The target is a terminase small subunit from an unclassified Caudoviricetes phage, possibly a single domain of it: MINHYARATPNTRQGKLIEKAMEQAVKETAIKHGNYRDRLQAIELLFFEGYSVPKVSMILSFSERTIQRWKIDFVNSVGKNAGF

The starting design is a 94-residue minibinder: PYEEAMKGLADLEKFAEILLKKAKSPEDKAAARKQLAEVKRLQRELRGSGKTVSITQFMIVIVLVSQISAIAKKLGFTPEEIEKALKGAIDFVQ

In silico complex, binder last:
Amino acid sequence: MINHYARATPNTRQGKLIEKAMEQAVKETAIKHGNYRDRLQAIELLFFEGYSVPKVSMILSFSERTIQRWKIDFVNSVGKNAGF
Amino acid sequence: PYEEAMKGLADLEKFAEILLKKAKSPEDKAAARKQLAEVKRLQRELRGSGKTVSITQFMIVIVLVSQISAIAKKLGFTPEEIEKALKGAIDFVQ
Repeated sequence: MINHYARATPNTRQGKLIEKAMEQAVKETAIKHGNYRDRLQAIELLFFEGYSVPKVSMILSFSERTIQRWKIDFVNSVGKNAGF
Repeated sequence: PYEEAMKGLADLEKFAEILLKKAKSPEDKAAARKQLAEVKRLQRELRGSGKTVSITQFMIVIVLVSQISAIAKKLGFTPEEIEKALKGAIDFVQ
């Protein structure tokens, strides 16, 4: 389902594994962080719309350091949930 | 996708209200009340945004299904009861 919106994720077994890992990472983000709505908005802009960290920083009015940290947190969560 | 999202949110709202009534401890009541407020916030956002559903809003529905299901399980609902109560929301995010 979430893969339907991801531009770079292929519809293969590995792509479906990544899609599931992304769904788990979304759930994990909400468990760990009270600001999860802002984090998910950043994830949409970074990975689904393809904007750069500086661009997302400007759009959402958070520092580049904050956006970069949220990007790294999410990538690490996806990797963990995919078994990488 | 707007109509499907709103049907799912209606299921979430109704079930969250049931959980709030069933919860006995202050902790469980607060958890249910928080989720109900989040459902209502997203309903208002979708109605006010030109009836479109963003990827962020889609991901928030995933969160709401997960969080409300966890409260329901704590309160003694079976997976089958939860799936029946949240069918529209689960169908939307599946």

The site is mostly helical and includes the target's N-terminal residues. Binder helix 3 supplies most of the starting contacts, meeting nonpolar and aromatic target residues (Met1, Ile2, Tyr5, Val26, Ala30, Tyr36, Leu40 and Phe48) as well as the polar or charged Lys27, Arg37, Gln41 and Glu44. Binder helix 2 also lies against target Arg37. All structures and outcomes here are computed, and none comes from a laboratory measurement. Each variant is compared with its parent, the best design up to that point.

The first variant changes binder glutamate 45 to arginine, in helix 2, where the glutamate only grazes target Arg37. The calculation disfavors it, and the parent is retained. The variant cannot be placed on the target with confidence, so its contacts are unknown, although repulsion between the two arginines is a plausible cause.

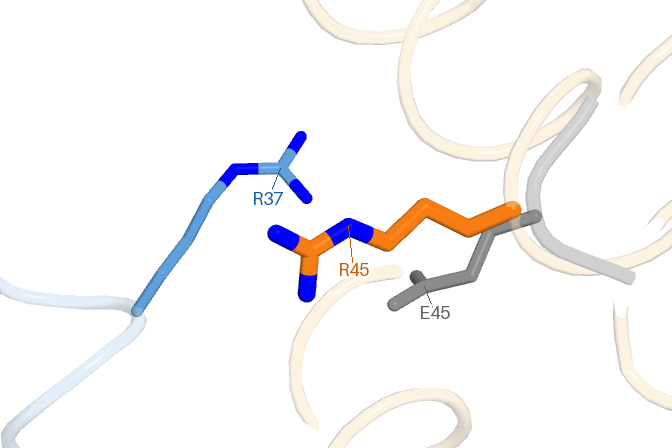
Binder glutamate 45 to arginine beside target Arg37, with the old side chain in gray, the new one in orange and the target residue in blue. Only one of the repeated predictions is pictured each time, with dashes for its possible hydrogen bonds; some don't hold up in repeat predictions, and the text doesn't count them.

Binder arginine 41 to leucine replaces a helix 2 residue that rests against target Arg37, bringing two positive charges together. The modelled interface improves, and this variant becomes the parent. Leu41 still lies against Arg37, and binder Glu38 gains a hydrogen bond to target Tyr36. The benefit probably comes from relieving charge repulsion.

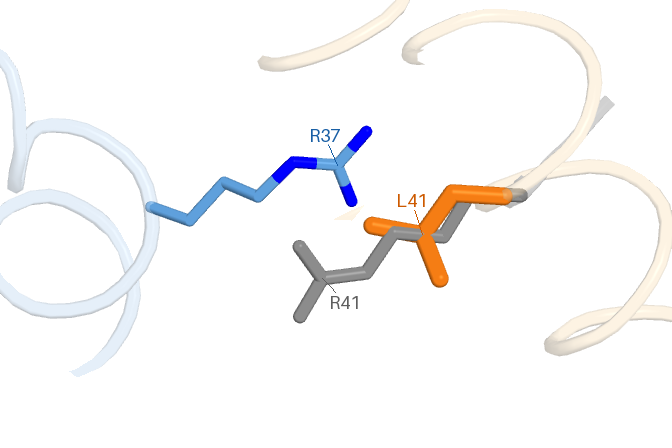
Binder arginine 41 to leucine, shown with target Arg37.

At the same position, leucine 41 to glutamine puts a neutral polar group where the leucine meets target Arg37. The result is essentially unchanged, and Leu41 stays. The glutamine also contacts Arg37, which suggests that the absence of positive charge matters more here than hydrophobicity.

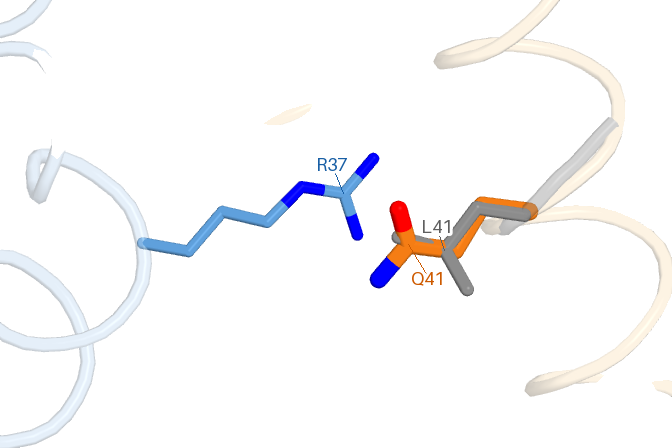
Binder leucine 41 to glutamine, shown with target Arg37.

Binder glutamate 45 to arginine is next made in the Leu41 parent, where the glutamate forms a salt bridge with target Arg37. The modelled interface deteriorates sharply, and Glu45 is kept. Arg45 finds no lasting partner on the target, though binder Met59 gains a contact with target Ile2. Introducing a positive charge near Arg37 is again the likely problem.

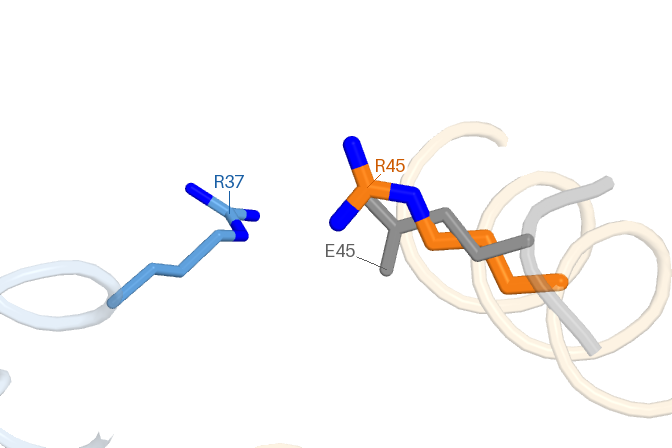
Binder glutamate 45 to arginine in the Leu41 parent, with target Arg37.

In binder helix 4, valine 93 to phenylalanine enlarges a residue that just reaches target Met1. This is strongly disfavored by the calculation and is dropped. The ring only brushes target Met1, Ile2 and Glu23. Elsewhere, binder Glu38 loses its hydrogen bond to target Tyr36 and its backbone hydrogen bond with Arg37, and binder Leu41 loses contact with that arginine. The added bulk may shift the binder at the expense of helix 2.

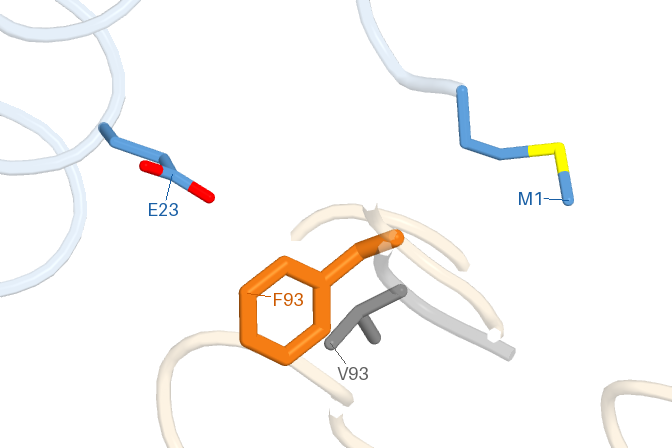
Binder valine 93 to phenylalanine, shown with target Met1 and Glu23.

Binder methionine 59 to glutamine alters a helix 3 side chain nestled against target Val26 and Leu40. A large deterioration of the modelled interface follows, so Met59 remains. No reliable arrangement of the complex emerges. Glutamine is close to methionine in size, so the likely cost is placing a polar amide against hydrocarbon side chains that cannot hydrogen bond to it.

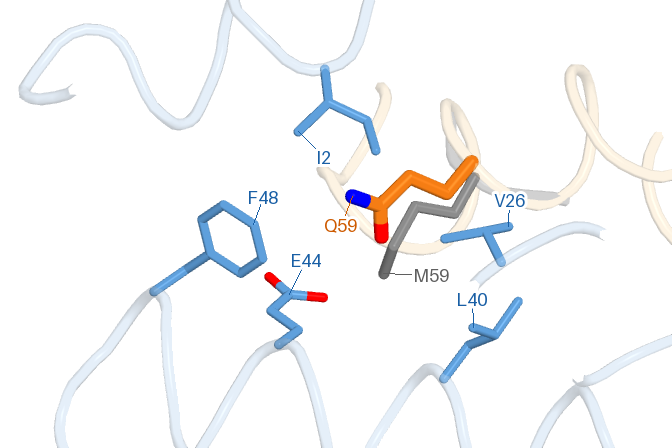
Binder methionine 59 to glutamine, overlaid on the parent's pose, with target Ile2, Val26, Leu40, Glu44 and Phe48.

Binder phenylalanine 58 to tyrosine adds a hydroxyl to the neighboring ring, which contacts target Met1, Ile2 and Tyr5. The calculation favors the substitution, and it is carried forward with Leu41. Tyr58 makes no consistent target contact in this model, so the contacts do not explain the gain.

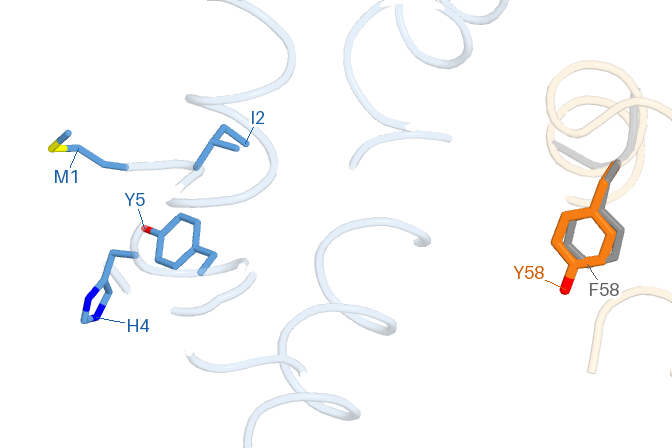
Binder phenylalanine 58 to tyrosine, shown with target Met1, Ile2, His4 and Tyr5.

Also in helix 3, binder isoleucine 55 to threonine changes a residue lying against target Glu44 and Phe48. The modelled interface deteriorates, and the parent stands. Threonine touches the same residues, but it is smaller and more polar and probably covers the Phe48 ring less well.

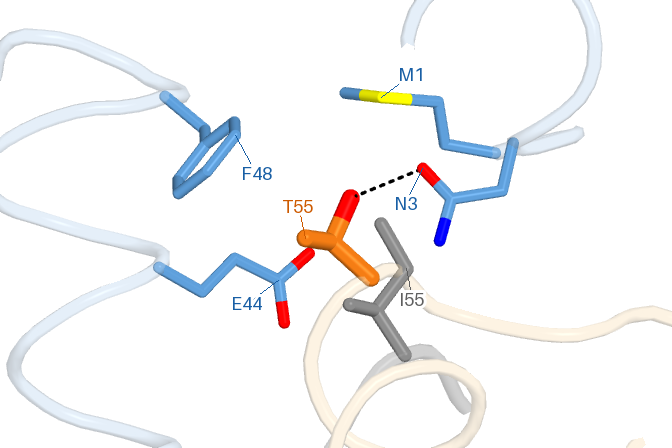
Binder isoleucine 55 to threonine, shown with target Met1, Asn3, Glu44 and Phe48.

Binder glutamate 38 to glutamine removes a charge from helix 2 while preserving side-chain length. The glutamate hydrogen bonds to target Tyr36 and makes both a salt bridge and a backbone hydrogen bond with target Arg37. The variant is heavily disfavored by the calculation and is set aside. Its position on the target is uncertain. Because an amide cannot form a salt bridge, the result suggests that the negative charge helps anchor the binder.

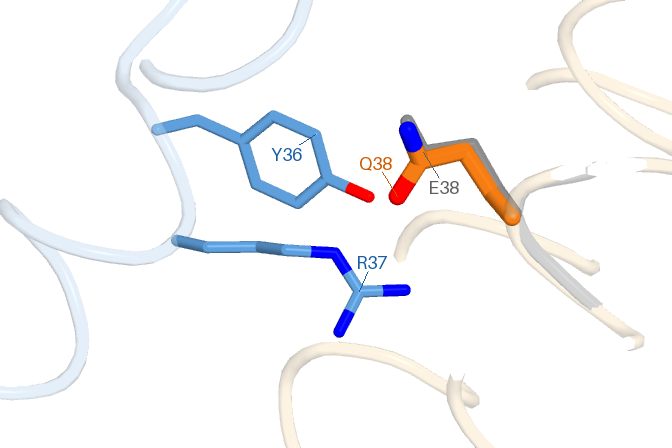
Binder glutamate 38 to glutamine, overlaid on the parent's pose, with target Tyr36 and Arg37.

Binder leucine 41 to glutamine recurs in the Tyr58 parent, with the leucine still against target Arg37. The calculation shows no clear preference, and leucine is retained. This time the glutamine only skims Arg37, implying that close packing at this position contributes little.

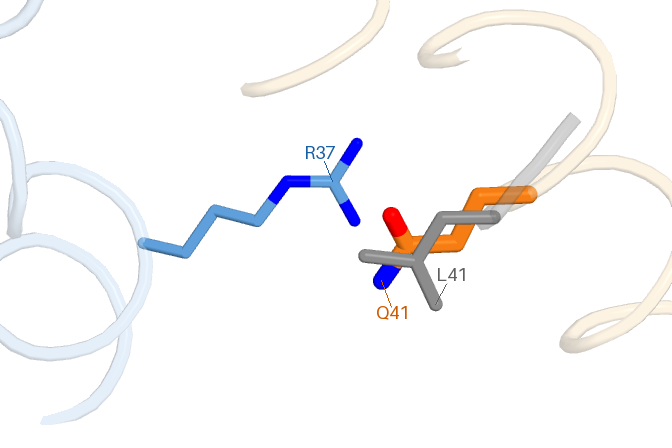
Binder leucine 41 to glutamine in the Tyr58 parent, with target Arg37.

Binder glutamate 38 to aspartate keeps the charge but shortens the residue that engages target Tyr36 and Arg37. It is disfavored by the calculation, leaving Glu38 in place. Asp38 retains the backbone hydrogen bond with Arg37 but loses the salt bridge and the bond to Tyr36. The carboxylate apparently needs glutamate's extra methylene to reach its partners.

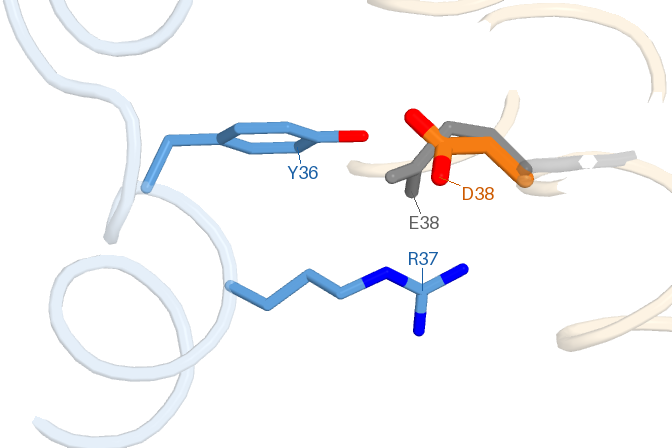
Binder glutamate 38 to aspartate, shown with target Tyr36 and Arg37.

Binder serine 66 to aspartate introduces an acid where helix 3 touches target Lys27. The modelled interface improves, and Asp66 joins Leu41 and Tyr58 in the parent. The aspartate rests against the same lysine. No salt bridge appears, but a more general attraction between the opposite charges could account for the gain.

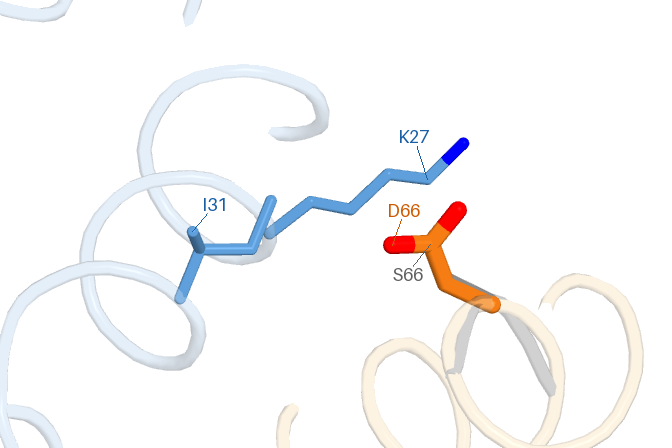
Binder serine 66 to aspartate, shown with target Lys27 and Ile31.

In helix 2, binder leucine 42 to tryptophan enlarges a side chain in marginal contact with target Arg37. The calculation strongly disfavors it, and Leu42 stays. The indole does settle against Arg37, while binder Ile55 gains a backbone hydrogen bond with target Glu44 and binder Met59 reaches target Ile2. However, Arg37 loses its backbone hydrogen bond with binder Glu38 and its salt bridge with binder Glu45, and binder Thr56 parts from target Leu40. The large ring seems to make room for itself by disturbing the existing fit.

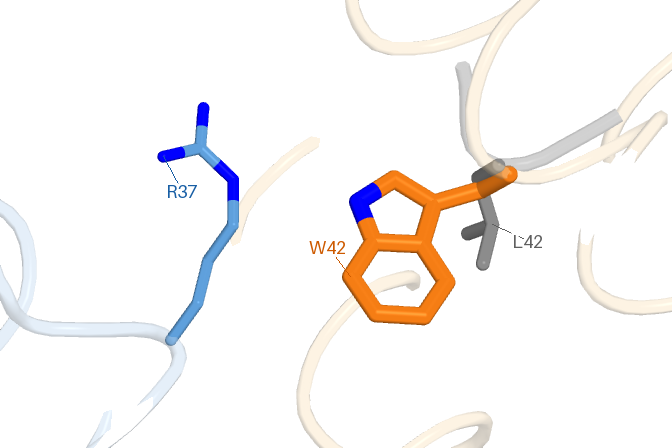
Binder leucine 42 to tryptophan, shown with target Arg37.

Binder glutamate 45 to aspartate shortens an acid that is salt-bridged to target Arg37. The modelled interface holds about level, and the parent is unchanged. Asp45 has no persistent target contact, so this salt bridge appears dispensable. The earlier penalties for arginine here therefore probably reflect its positive charge or bulk more than the lost bridge.

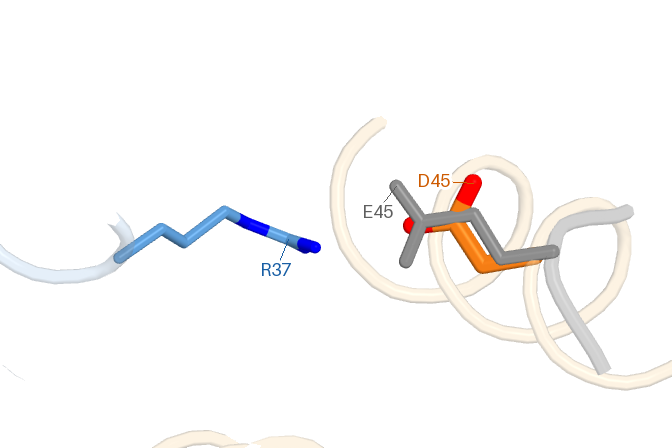
Binder glutamate 45 to aspartate, shown with target Arg37.

Binder glutamate 38 to asparagine removes both charge and length from a residue that, in this parent, holds target Arg37 through a salt bridge and a backbone hydrogen bond. The modelled interface deteriorates greatly, and the substitution is discarded. The binder adopts a different pose, with Asn38 against target Phe84. As with glutamine, losing the acid seems to remove an interaction that orients the binder.

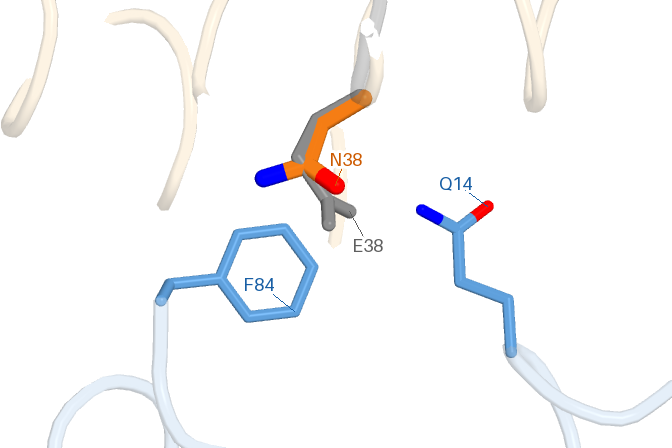
Binder glutamate 38 to asparagine, with the parent overlaid on the variant's pose and target Gln14 and Phe84 drawn.

Binder isoleucine 60 to tryptophan places a large ring at a helix 3 position that abuts target Arg37. This variant is strongly disfavored by the calculation, and Ile60 is kept. The complex has no dependable geometry from which to read contacts, but there may be too little room for an indole beside Arg37.

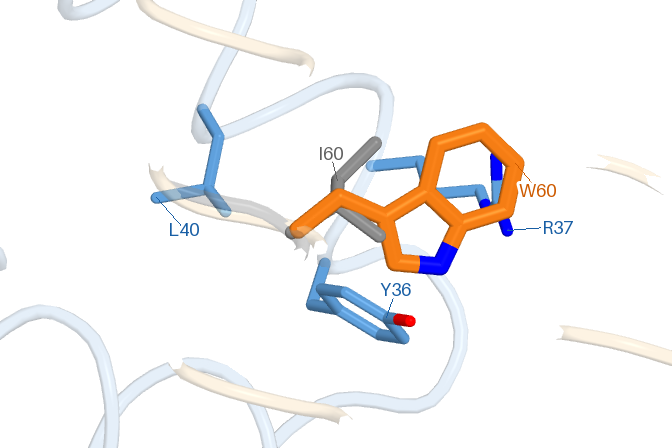
Binder isoleucine 60 to tryptophan, overlaid on the parent's pose, with target Tyr36, Arg37 and Leu40.

The best design overall combines arginine 41 to leucine, phenylalanine 58 to tyrosine and serine 66 to aspartate. The calculation strongly favors it over the starting design, and its interface is predicted with confidence.

Its sequence is: PYEEAMKGLADLEKFAEILLKKAKSPEDKAAARKQLAEVKLLQRELRGSGKTVSITQYMIVIVLVDQISAIAKKLGFTPEEIEKALKGAIDFVQ

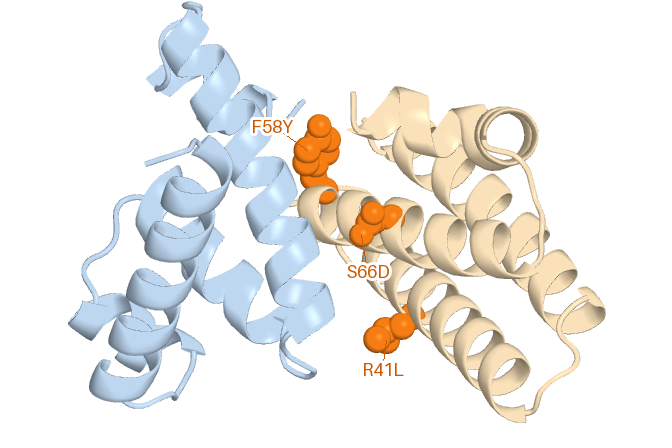
The final complex, with the target in pale blue, the binder in pale orange and the substituted binder side chains Leu41, Tyr58 and Asp66 as orange spheres.

The predictions favor a binder that complements target Arg37 in both charge and shape. Binder position 38 calls for glutamate, since neither the shorter acid nor either amide replaces it. Position 41 accepts a neutral residue, leucine or glutamine, and position 45 accepts either acid.

Along binder helix 3, the predictions favor nonpolar side chains over the polar alternatives tried, with Met59 against target Val26 and Leu40, and Ile55 against target Phe48. They also prefer aspartate at 66, beside target Lys27, and tyrosine at 58, which does contact target Met1 and Ile2 in the final model. Binder Thr56 hydrogen bonds to target Glu44, binder Ile62 meets target Lys27, and binder Val63 meets target Val26, Ala30 and Tyr36, although no variant tests these positions.

The changes to avoid, according to the calculation, are arginine at binder position 41 or 45, a shortened or neutralized Glu38, polar replacements at 55 or 59, and large aromatic rings in place of Leu42, Ile60 or Val93.